# Fitting a nanobody to a Propionivibrio DUF5666 protein

The starting design is a nanobody modelled against a DUF5666 domain-containing protein from Propionivibrio.

Target sequence: MRSLLLNALCATVFAFSATTALAADVKMVGVVEKIQLAPDGKSAKATLKDNKSGNSVVLSIGDDETLDKFKDKRIQVGDEIRARFDDAGGNNQSKSFRKTAGC

Starting nanobody: DVQLQASGGGSVQAGGSLRLSCVASQNLFIFGMVGWYRQVPGSQRERVALIFNDDILYAGSVEGRFTISRDNAKNSIYLQMNNLKPEDSAVYYCRASGKSPYWGQGTQVTVSS

In silico complex, binder last:
Amino acid sequence: MRSLLLNALCATVFAFSATTALAADVKMVGVVEKIQLAPDGKSAKATLKDNKSGNSVVLSIGDDETLDKFKDKRIQVGDEIRARFDDAGGNNQSKSFRKTAGC
Amino acid sequence: DVQLQASGGGSVQAGGSLRLSCVASQNLFIFGMVGWYRQVPGSQRERVALIFNDDILYAGSVEGRFTISRDNAKNSIYLQMNNLKPEDSAVYYCRASGKSPYWGQGTQVTVSS
Repeated sequence: MRSLLLNALCATVFAFSATTALAADVKMVGVVEKIQLAPDGKSAKATLKDNKSGNSVVLSIGDDETLDKFKDKRIQVGDEIRARFDDAGGNNQSKSFRKTAGC
Repeated sequence: DVQLQASGGGSVQAGGSLRLSCVASQNLFIFGMVGWYRQVPGSQRERVALIFNDDILYAGSVEGRFTISRDNAKNSIYLQMNNLKPEDSAVYYCRASGKSPYWGQGTQVTVSS
């Protein structure tokens, strides 16, 4: 029952989230080249090599979920990531940072 | 270190056009992200236009009026701004990002009604 709601929610989000659909975020898929945790553990920078171009992009990470995955190595160098980030705030602020579905 | 020099700002009447240029001190093709951003005092900086690899993204308020381009041979990024409106008045910044983001110093665009 809850899993069905999760699937419907995903479809609903991309179907009519017009208030946030203004292309505010940039999407990419890339392989982690580097992870740099800040000394306070409350932020990190992750370098992704873009799969399409081979160019490297540095993302700023500030969400606890992703930071915990860096700390316990659920995400590490060599992992392929589907990311979404805000490029306007100066530091490519990550909004989503997830390993690809290849499990 | 990479330096970006933005130019082409100025004053123009509503309905007019301006073309912004941004010249990089290093080879531009090493950057996967190049773009133009603007800021009005007291507000957060917003994306105007971005080239990310082969994708181009525009703010909804400028789509159809502004065109971003890059010329890797000249290490330059351009923003053609047509049909300018008073609400387009801002300081415009160019950005190039590879492993680190680099920002230009900004160029003022003022659109009078």

Numbering runs sequentially along each chain, without an antibody scheme. Every structure and binding outcome here is computed rather than measured.

The nanobody uses both its loops and its framework. In CDR1, Met33 rests on target Phe85. In CDR2, Phe52 lies against target Val26 and Met28, while Asn53 hydrogen-bonds to target Asp50 and Ser53. CDR3 reaches target Asn92 through Arg95 and target Ser56 through Lys99. Framework residues Tyr37, Arg47 and Trp103 meet the target loop running from Asp87 to Gly90.

Each variant is built from, and compared with, the best design so far, called the baseline. Substitutions are always in the nanobody.

## Gln95, Tyr98 and Val101

Problem: If glutamine in place of Arg95, tyrosine in place of Gly98 and valine in place of Pro101 were the only changes, would predicted binding stay the same?

Solution: No, it would decrease. In the baseline, Arg95 hydrogen-bonds to target Asn92, while Gly98 and Pro101 only graze the target. The variant has no reliable pose, so the loss cannot be traced to any one CDR3 substitution.

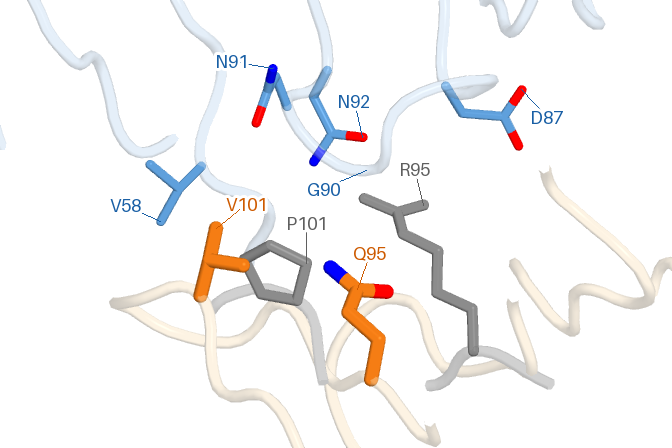
Gln95 and Val101 near target Asp87, Gly90 and Asn92, with old side chains gray, new ones orange and target residues blue. Dashes in these pictures mark polar contacts in a single prediction; a bond that most other predictions lack is treated as absent in the text.

## Leu31, Val52 and Arg58

Problem: With leucine in place of Phe31, valine in place of Phe52 and arginine in place of Tyr58, does predicted binding go down?

Solution: Yes, sharply, and the docking becomes uncertain. Of the original residues, only Phe52 has substantial contacts, with target Val26 and Met28. Valine may be too short to cover that hydrophobic patch, though it is not tested alone.

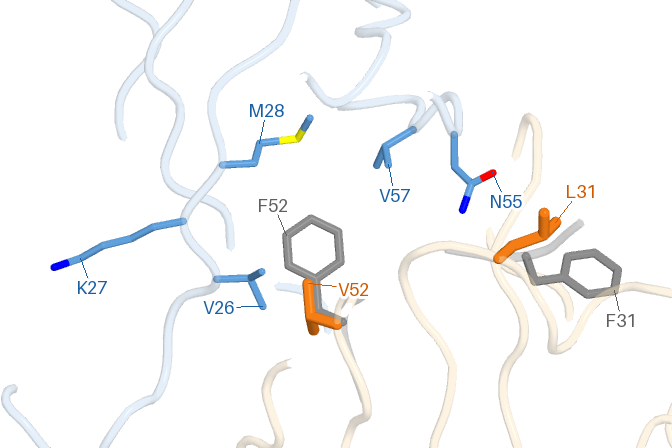
Val52 and Leu31, laid onto the earlier pose, near target Val26, Met28 and Asn55.

## Tyr31, Arg53 and Phe101

Problem: Do tyrosine in place of Phe31, arginine in place of Asn53 and phenylalanine in place of Pro101 make a weaker or stronger partner?

Solution: Much stronger, by prediction, and this becomes the baseline. Arg53 trades asparagine's hydrogen bonds for a salt bridge with target Asp50, and lies against target Lys52 despite their like charges. Where proline hardly reached, Phe101 packs against target Lys45, Val58, Asn91 and Asn92. Tyr31 makes only light contact, but its neighbors Phe29 and Gly32 gain backbone hydrogen bonds to target Asn55 and Ser56. The credit cannot be divided from this variant alone.

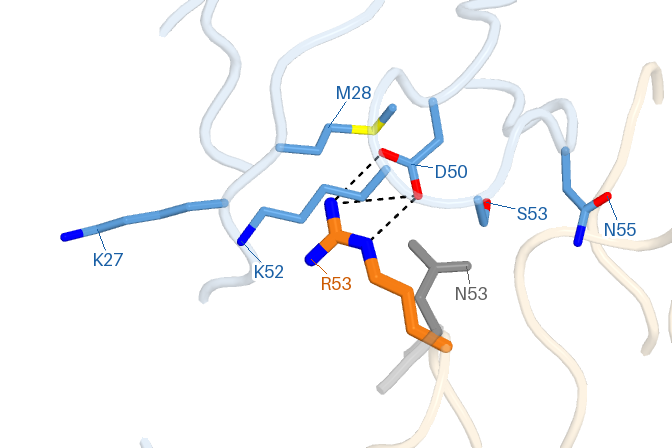
Arginine in place of Asn53, near target Asp50, Lys52 and Ser53.

## Leu98

Problem: If leucine in place of Gly98 were the only change, would predicted binding hold steady?

Solution: No, it would fall. Either residue forms a backbone hydrogen bond with target Val58, but the variant loses the bonds from Phe29 and Gly32 to the target. A bulky, greasy side chain may fit poorly beside this strand.

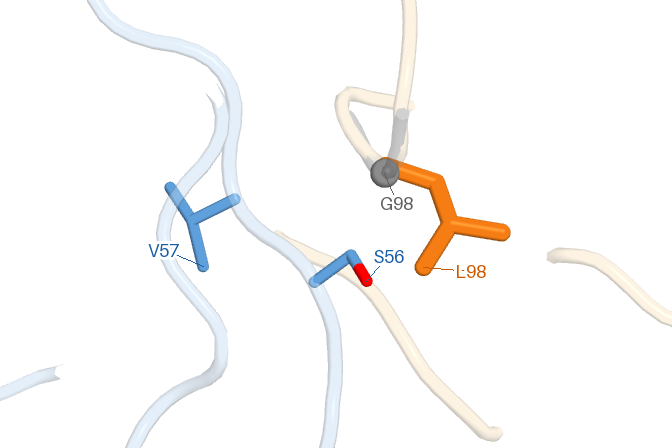
Leucine in place of Gly98, beside target Ser56 and Val57.

## Tyr52, Ser57 and Glu98

Problem: With tyrosine in place of Phe52, serine in place of Leu57 and glutamate in place of Gly98, does predicted binding drop?

Solution: Yes, steeply, leaving no trustworthy pose. In the baseline, Phe52 sits on target Val26, Gly98 bonds to target Val58, and Leu57 has no lasting contact. A hydroxyl at the hydrophobic patch or a charge beside the strand could be costly, but neither is isolated.

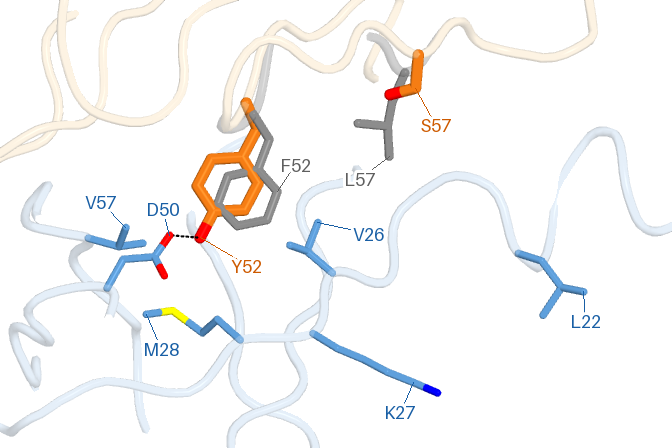
Tyr52 and Ser57 near target Val26, Met28 and Asp50.

## Asn98

Problem: Does asparagine in place of Gly98 make a weaker or stronger partner?

Solution: Apparently neither, in the model, so glycine stays. The backbone bond to target Val58 persists. Phe29 and Gly32 lose the same bonds as with leucine, so those losses alone do not explain leucine's result. This position may tolerate a polar side chain more readily.

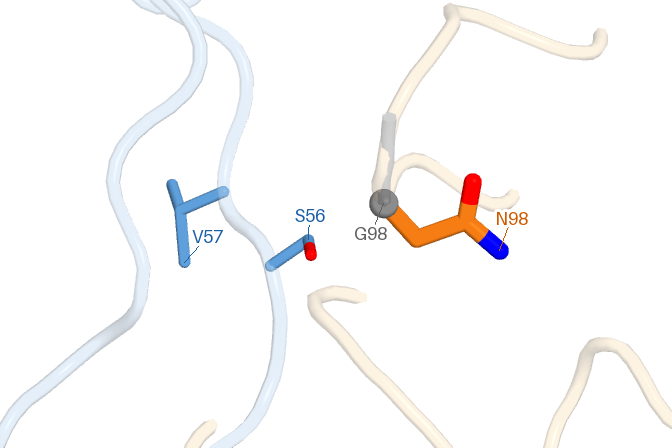
Asparagine in place of Gly98, beside target Ser56 and Val57.

## Arg30, Ala97 and Met100

Problem: If arginine in place of Ile30, alanine in place of Ser97 and methionine in place of Ser100 were the only changes, would predicted binding stay the same?

Solution: No, it would increase, and all three carry forward. The contacts do not explain why. Ala97 gives up serine's hydrogen bond to target Asn92, while positions 30 and 100 still only brush target Asn55 and Val58, respectively.

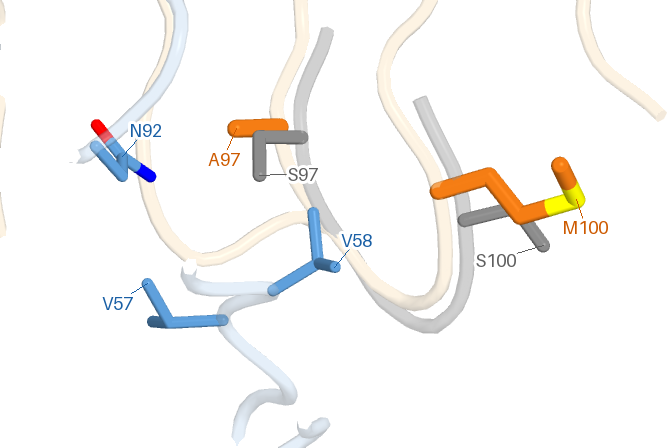
Ala97 and Met100 near target Val57, Val58 and Asn92.

## Glu29, Lys32 and Lys53

Problem: With glutamate in place of Phe29, lysine in place of Gly32 and lysine in place of Arg53, does predicted binding go down?

Solution: Yes, a long way, and no dependable pose emerges. All three original residues bond to the target: Phe29 and Gly32 through their backbones, Arg53 through its salt bridge. Lys53 keeps the charge, while Lys32 might crowd target Ser56, but their effects cannot be separated.

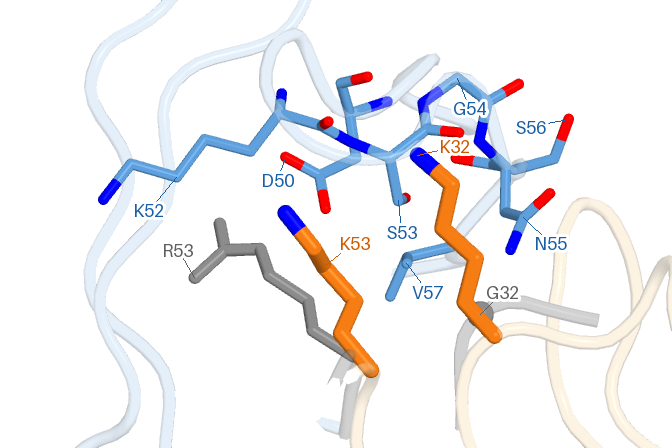
Lys53 and Lys32, laid onto the earlier pose, near target Asp50, Lys52 and Ser56.

## Ser98

Problem: Does serine in place of Gly98 make a weaker or stronger partner?

Solution: Stronger, the prediction says, and Ser98 joins the baseline. It keeps the backbone bond to target Val58. Phe52 gains contact with target Val57, but it does so with Leu98 and Asn98 too. More plausibly, serine restrains the loop better than glycine while staying small enough to fit.

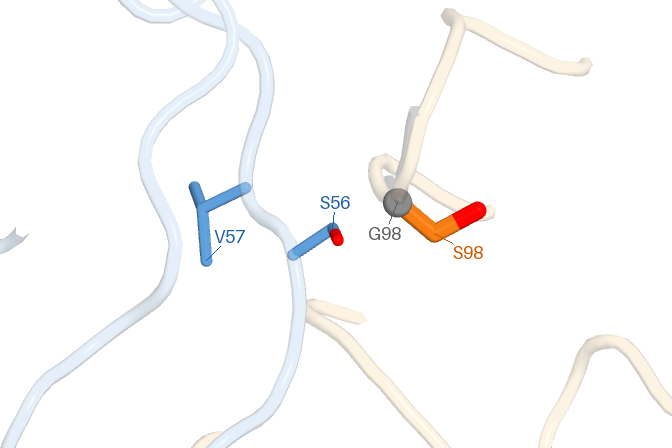
Serine in place of Gly98, beside target Ser56 and Val57.

## Asn53

Problem: If asparagine in place of Arg53 were the only change, would predicted binding hold steady?

Solution: No, it would decline. This reversion replaces the salt bridge and the packing against target Lys52 with neutral hydrogen bonds to target Asp50 and Ser53. Arginine therefore seems to contribute in its own right, and it stays.

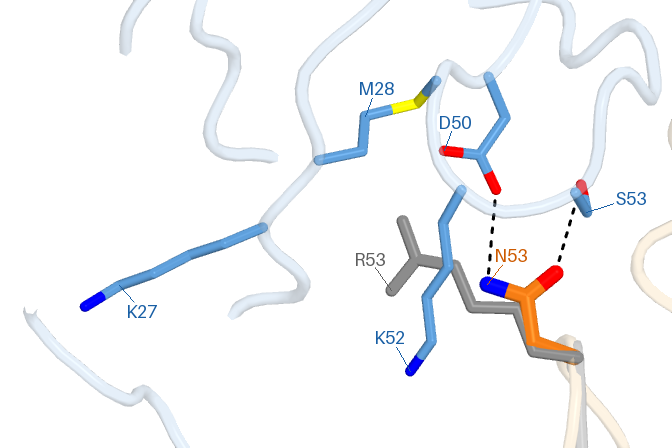
Asparagine in place of Arg53, near target Asp50, Lys52 and Ser53.

## Phe31

Problem: With phenylalanine in place of Tyr31, does predicted binding drop?

Solution: No, it stays about level. Tyr31 by now rests against target Asn55, and phenylalanine does likewise, suggesting that the hydroxyl adds little. The baseline keeps tyrosine.

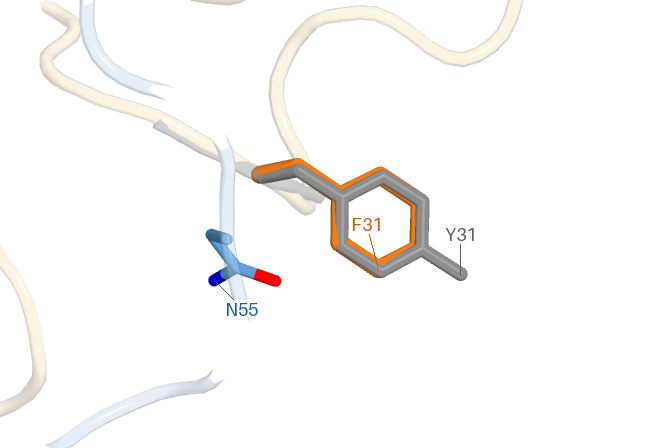
Phenylalanine in place of Tyr31, beside target Asn55.

## Gly53

Problem: Does glycine in place of Arg53 make a weaker or stronger partner?

Solution: Much weaker, as modelled. Without a side chain, the position cannot pair with target Asp50 and merely skims target Ser53 and Asn55. The nanobody's Asp55 gains a salt bridge to target Lys52, which apparently does not compensate.

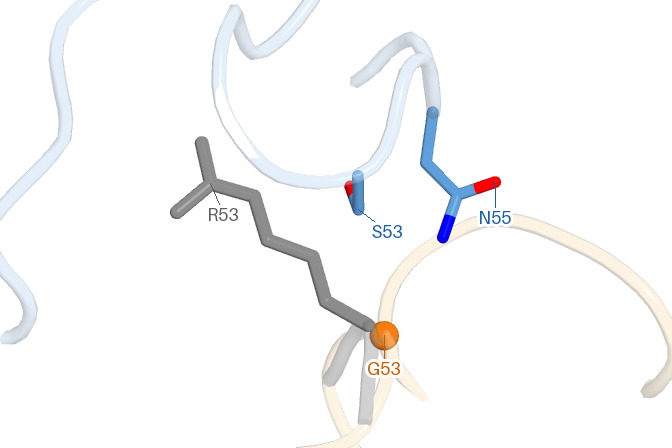
Glycine in place of Arg53, with the old binder laid onto the new pose, near target Ser53 and Asn55.

## Ala32

Problem: If alanine in place of Gly32 were the only change, would predicted binding stay the same?

Solution: No, it would rise, and Ala32 is kept. Gly32 only grazes target Asn55 and Ser56 in this baseline, alanine has no persistent contact, and Met33 loses touch with target Val57. The contacts do not account for the gain, though alanine may stiffen CDR1.

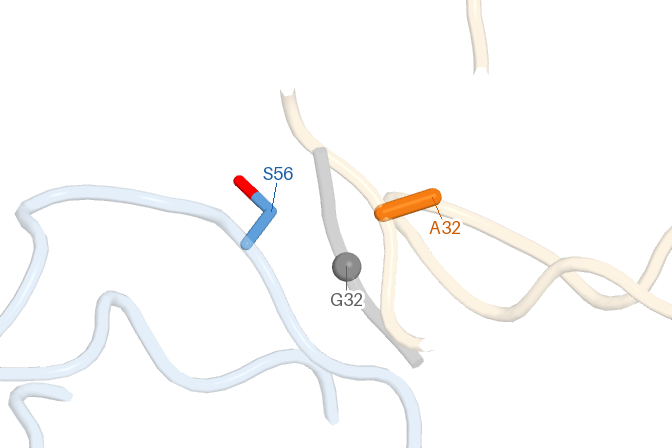
Alanine in place of Gly32, near target Ser56.

## His53

Problem: With histidine in place of Arg53, does predicted binding go down?

Solution: Yes, greatly. Histidine hydrogen-bonds to target Asp50 and touches target Lys52, but it is shorter, mostly uncharged, and forms no salt bridge. Arg95 also loses a salt bridge it has formed with target Asp87. Contact with Asp50 seems a poor substitute for charge pairing.

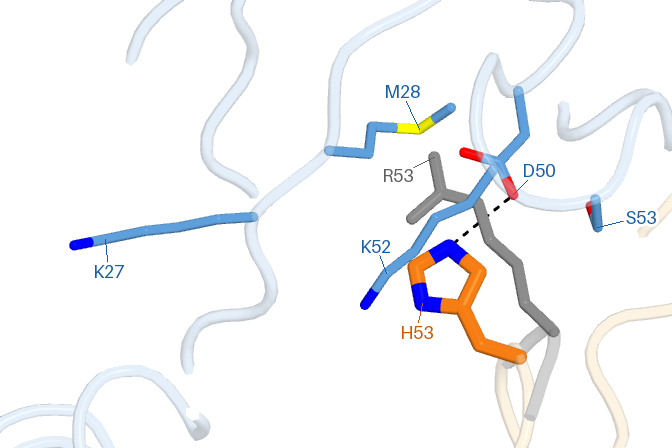
Histidine in place of Arg53, near target Asp50, Lys52 and Ser53.

## Tyr52, Val53 and Ile101

Problem: Do tyrosine in place of Phe52, valine in place of Arg53 and isoleucine in place of Phe101 make a weaker or stronger partner?

Solution: Far weaker, by prediction. Tyr52 loses target Val26 and hydrogen-bonds to target Asp50. Val53 rests on target Ser53 with no salt bridge, and Ile101 misses target Lys45. Losing arginine probably contributes, given the single substitutions there, but all three may matter.

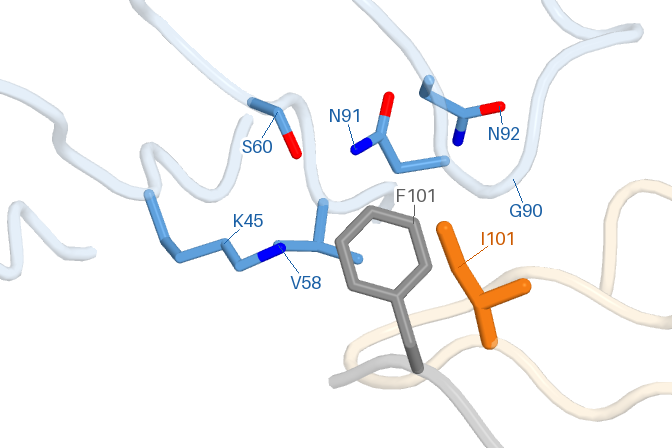
Isoleucine in place of Phe101, near target Lys45, Val58, Asn91 and Asn92.

## Ile101

Problem: If isoleucine in place of Phe101 were the only change, would predicted binding hold steady?

Solution: No, it would decrease, so phenylalanine stays. Isoleucine keeps target Val58 and Asn91 but loses Lys45 and Asn92, and the nanobody's Lys99 loses its backbone bond to target Thr47. A broad, flat ring seems to span this surface better than a branched chain.

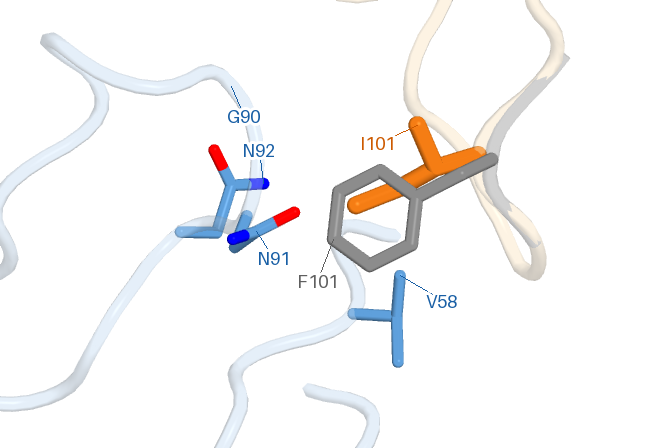
Isoleucine in place of Phe101, with the old binder laid onto the new pose, near target Val58, Asn91 and Asn92.

## What this target wants

The best design overall carries Arg30, Tyr31, Ala32, Arg53, Ala97, Ser98, Met100 and Phe101. It is predicted to bind far better than the start, with a confidently modelled interface.

Final nanobody: DVQLQASGGGSVQAGGSLRLSCVASQNLFRYAMVGWYRQVPGSQRERVALIFRDDILYAGSVEGRFTISRDNAKNSIYLQMNNLKPEDSAVYYCRAASKMFYWGQGTQVTVSS

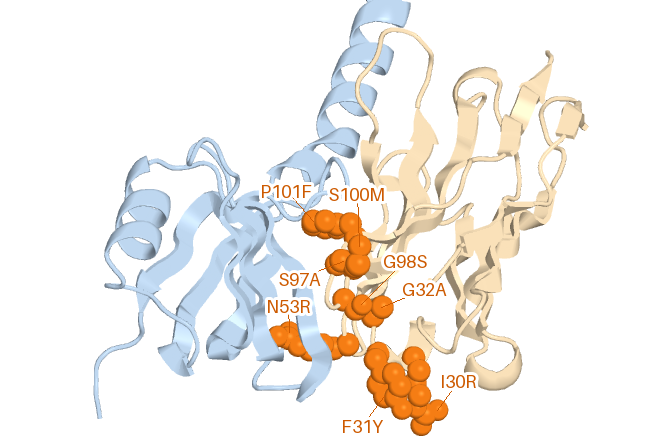
The final complex, with the target pale blue, the nanobody pale orange and side chains that differ from the start as orange spheres.

The predictions favor arginine at position 53, paired with target Asp50, and phenylalanine at 101, spread across target Lys45, Val58, Asn91 and Asn92. They prefer small serine at 98, whose backbone bonds to target Val58, and alanine over glycine at 32. Either tyrosine or phenylalanine serves at 31, against target Asn55.

The rest of the modelled interface looks worth preserving, though none of it is substituted singly. Hydrophobic Phe52 covers target Val26 and Val57, Met33 rests on target Phe85, and the Lys99 backbone bonds to target Thr47. Arg95 pairs with target Asp87 and, together with framework Tyr37, Arg47 and Trp103, holds the target's Asp87 to Gly90 loop.

The predictions disfavor asparagine, glycine and histidine at 53, leucine at 98 and isoleucine at 101. Every variant that replaces Phe52 also fares badly, although other substitutions always accompany that change.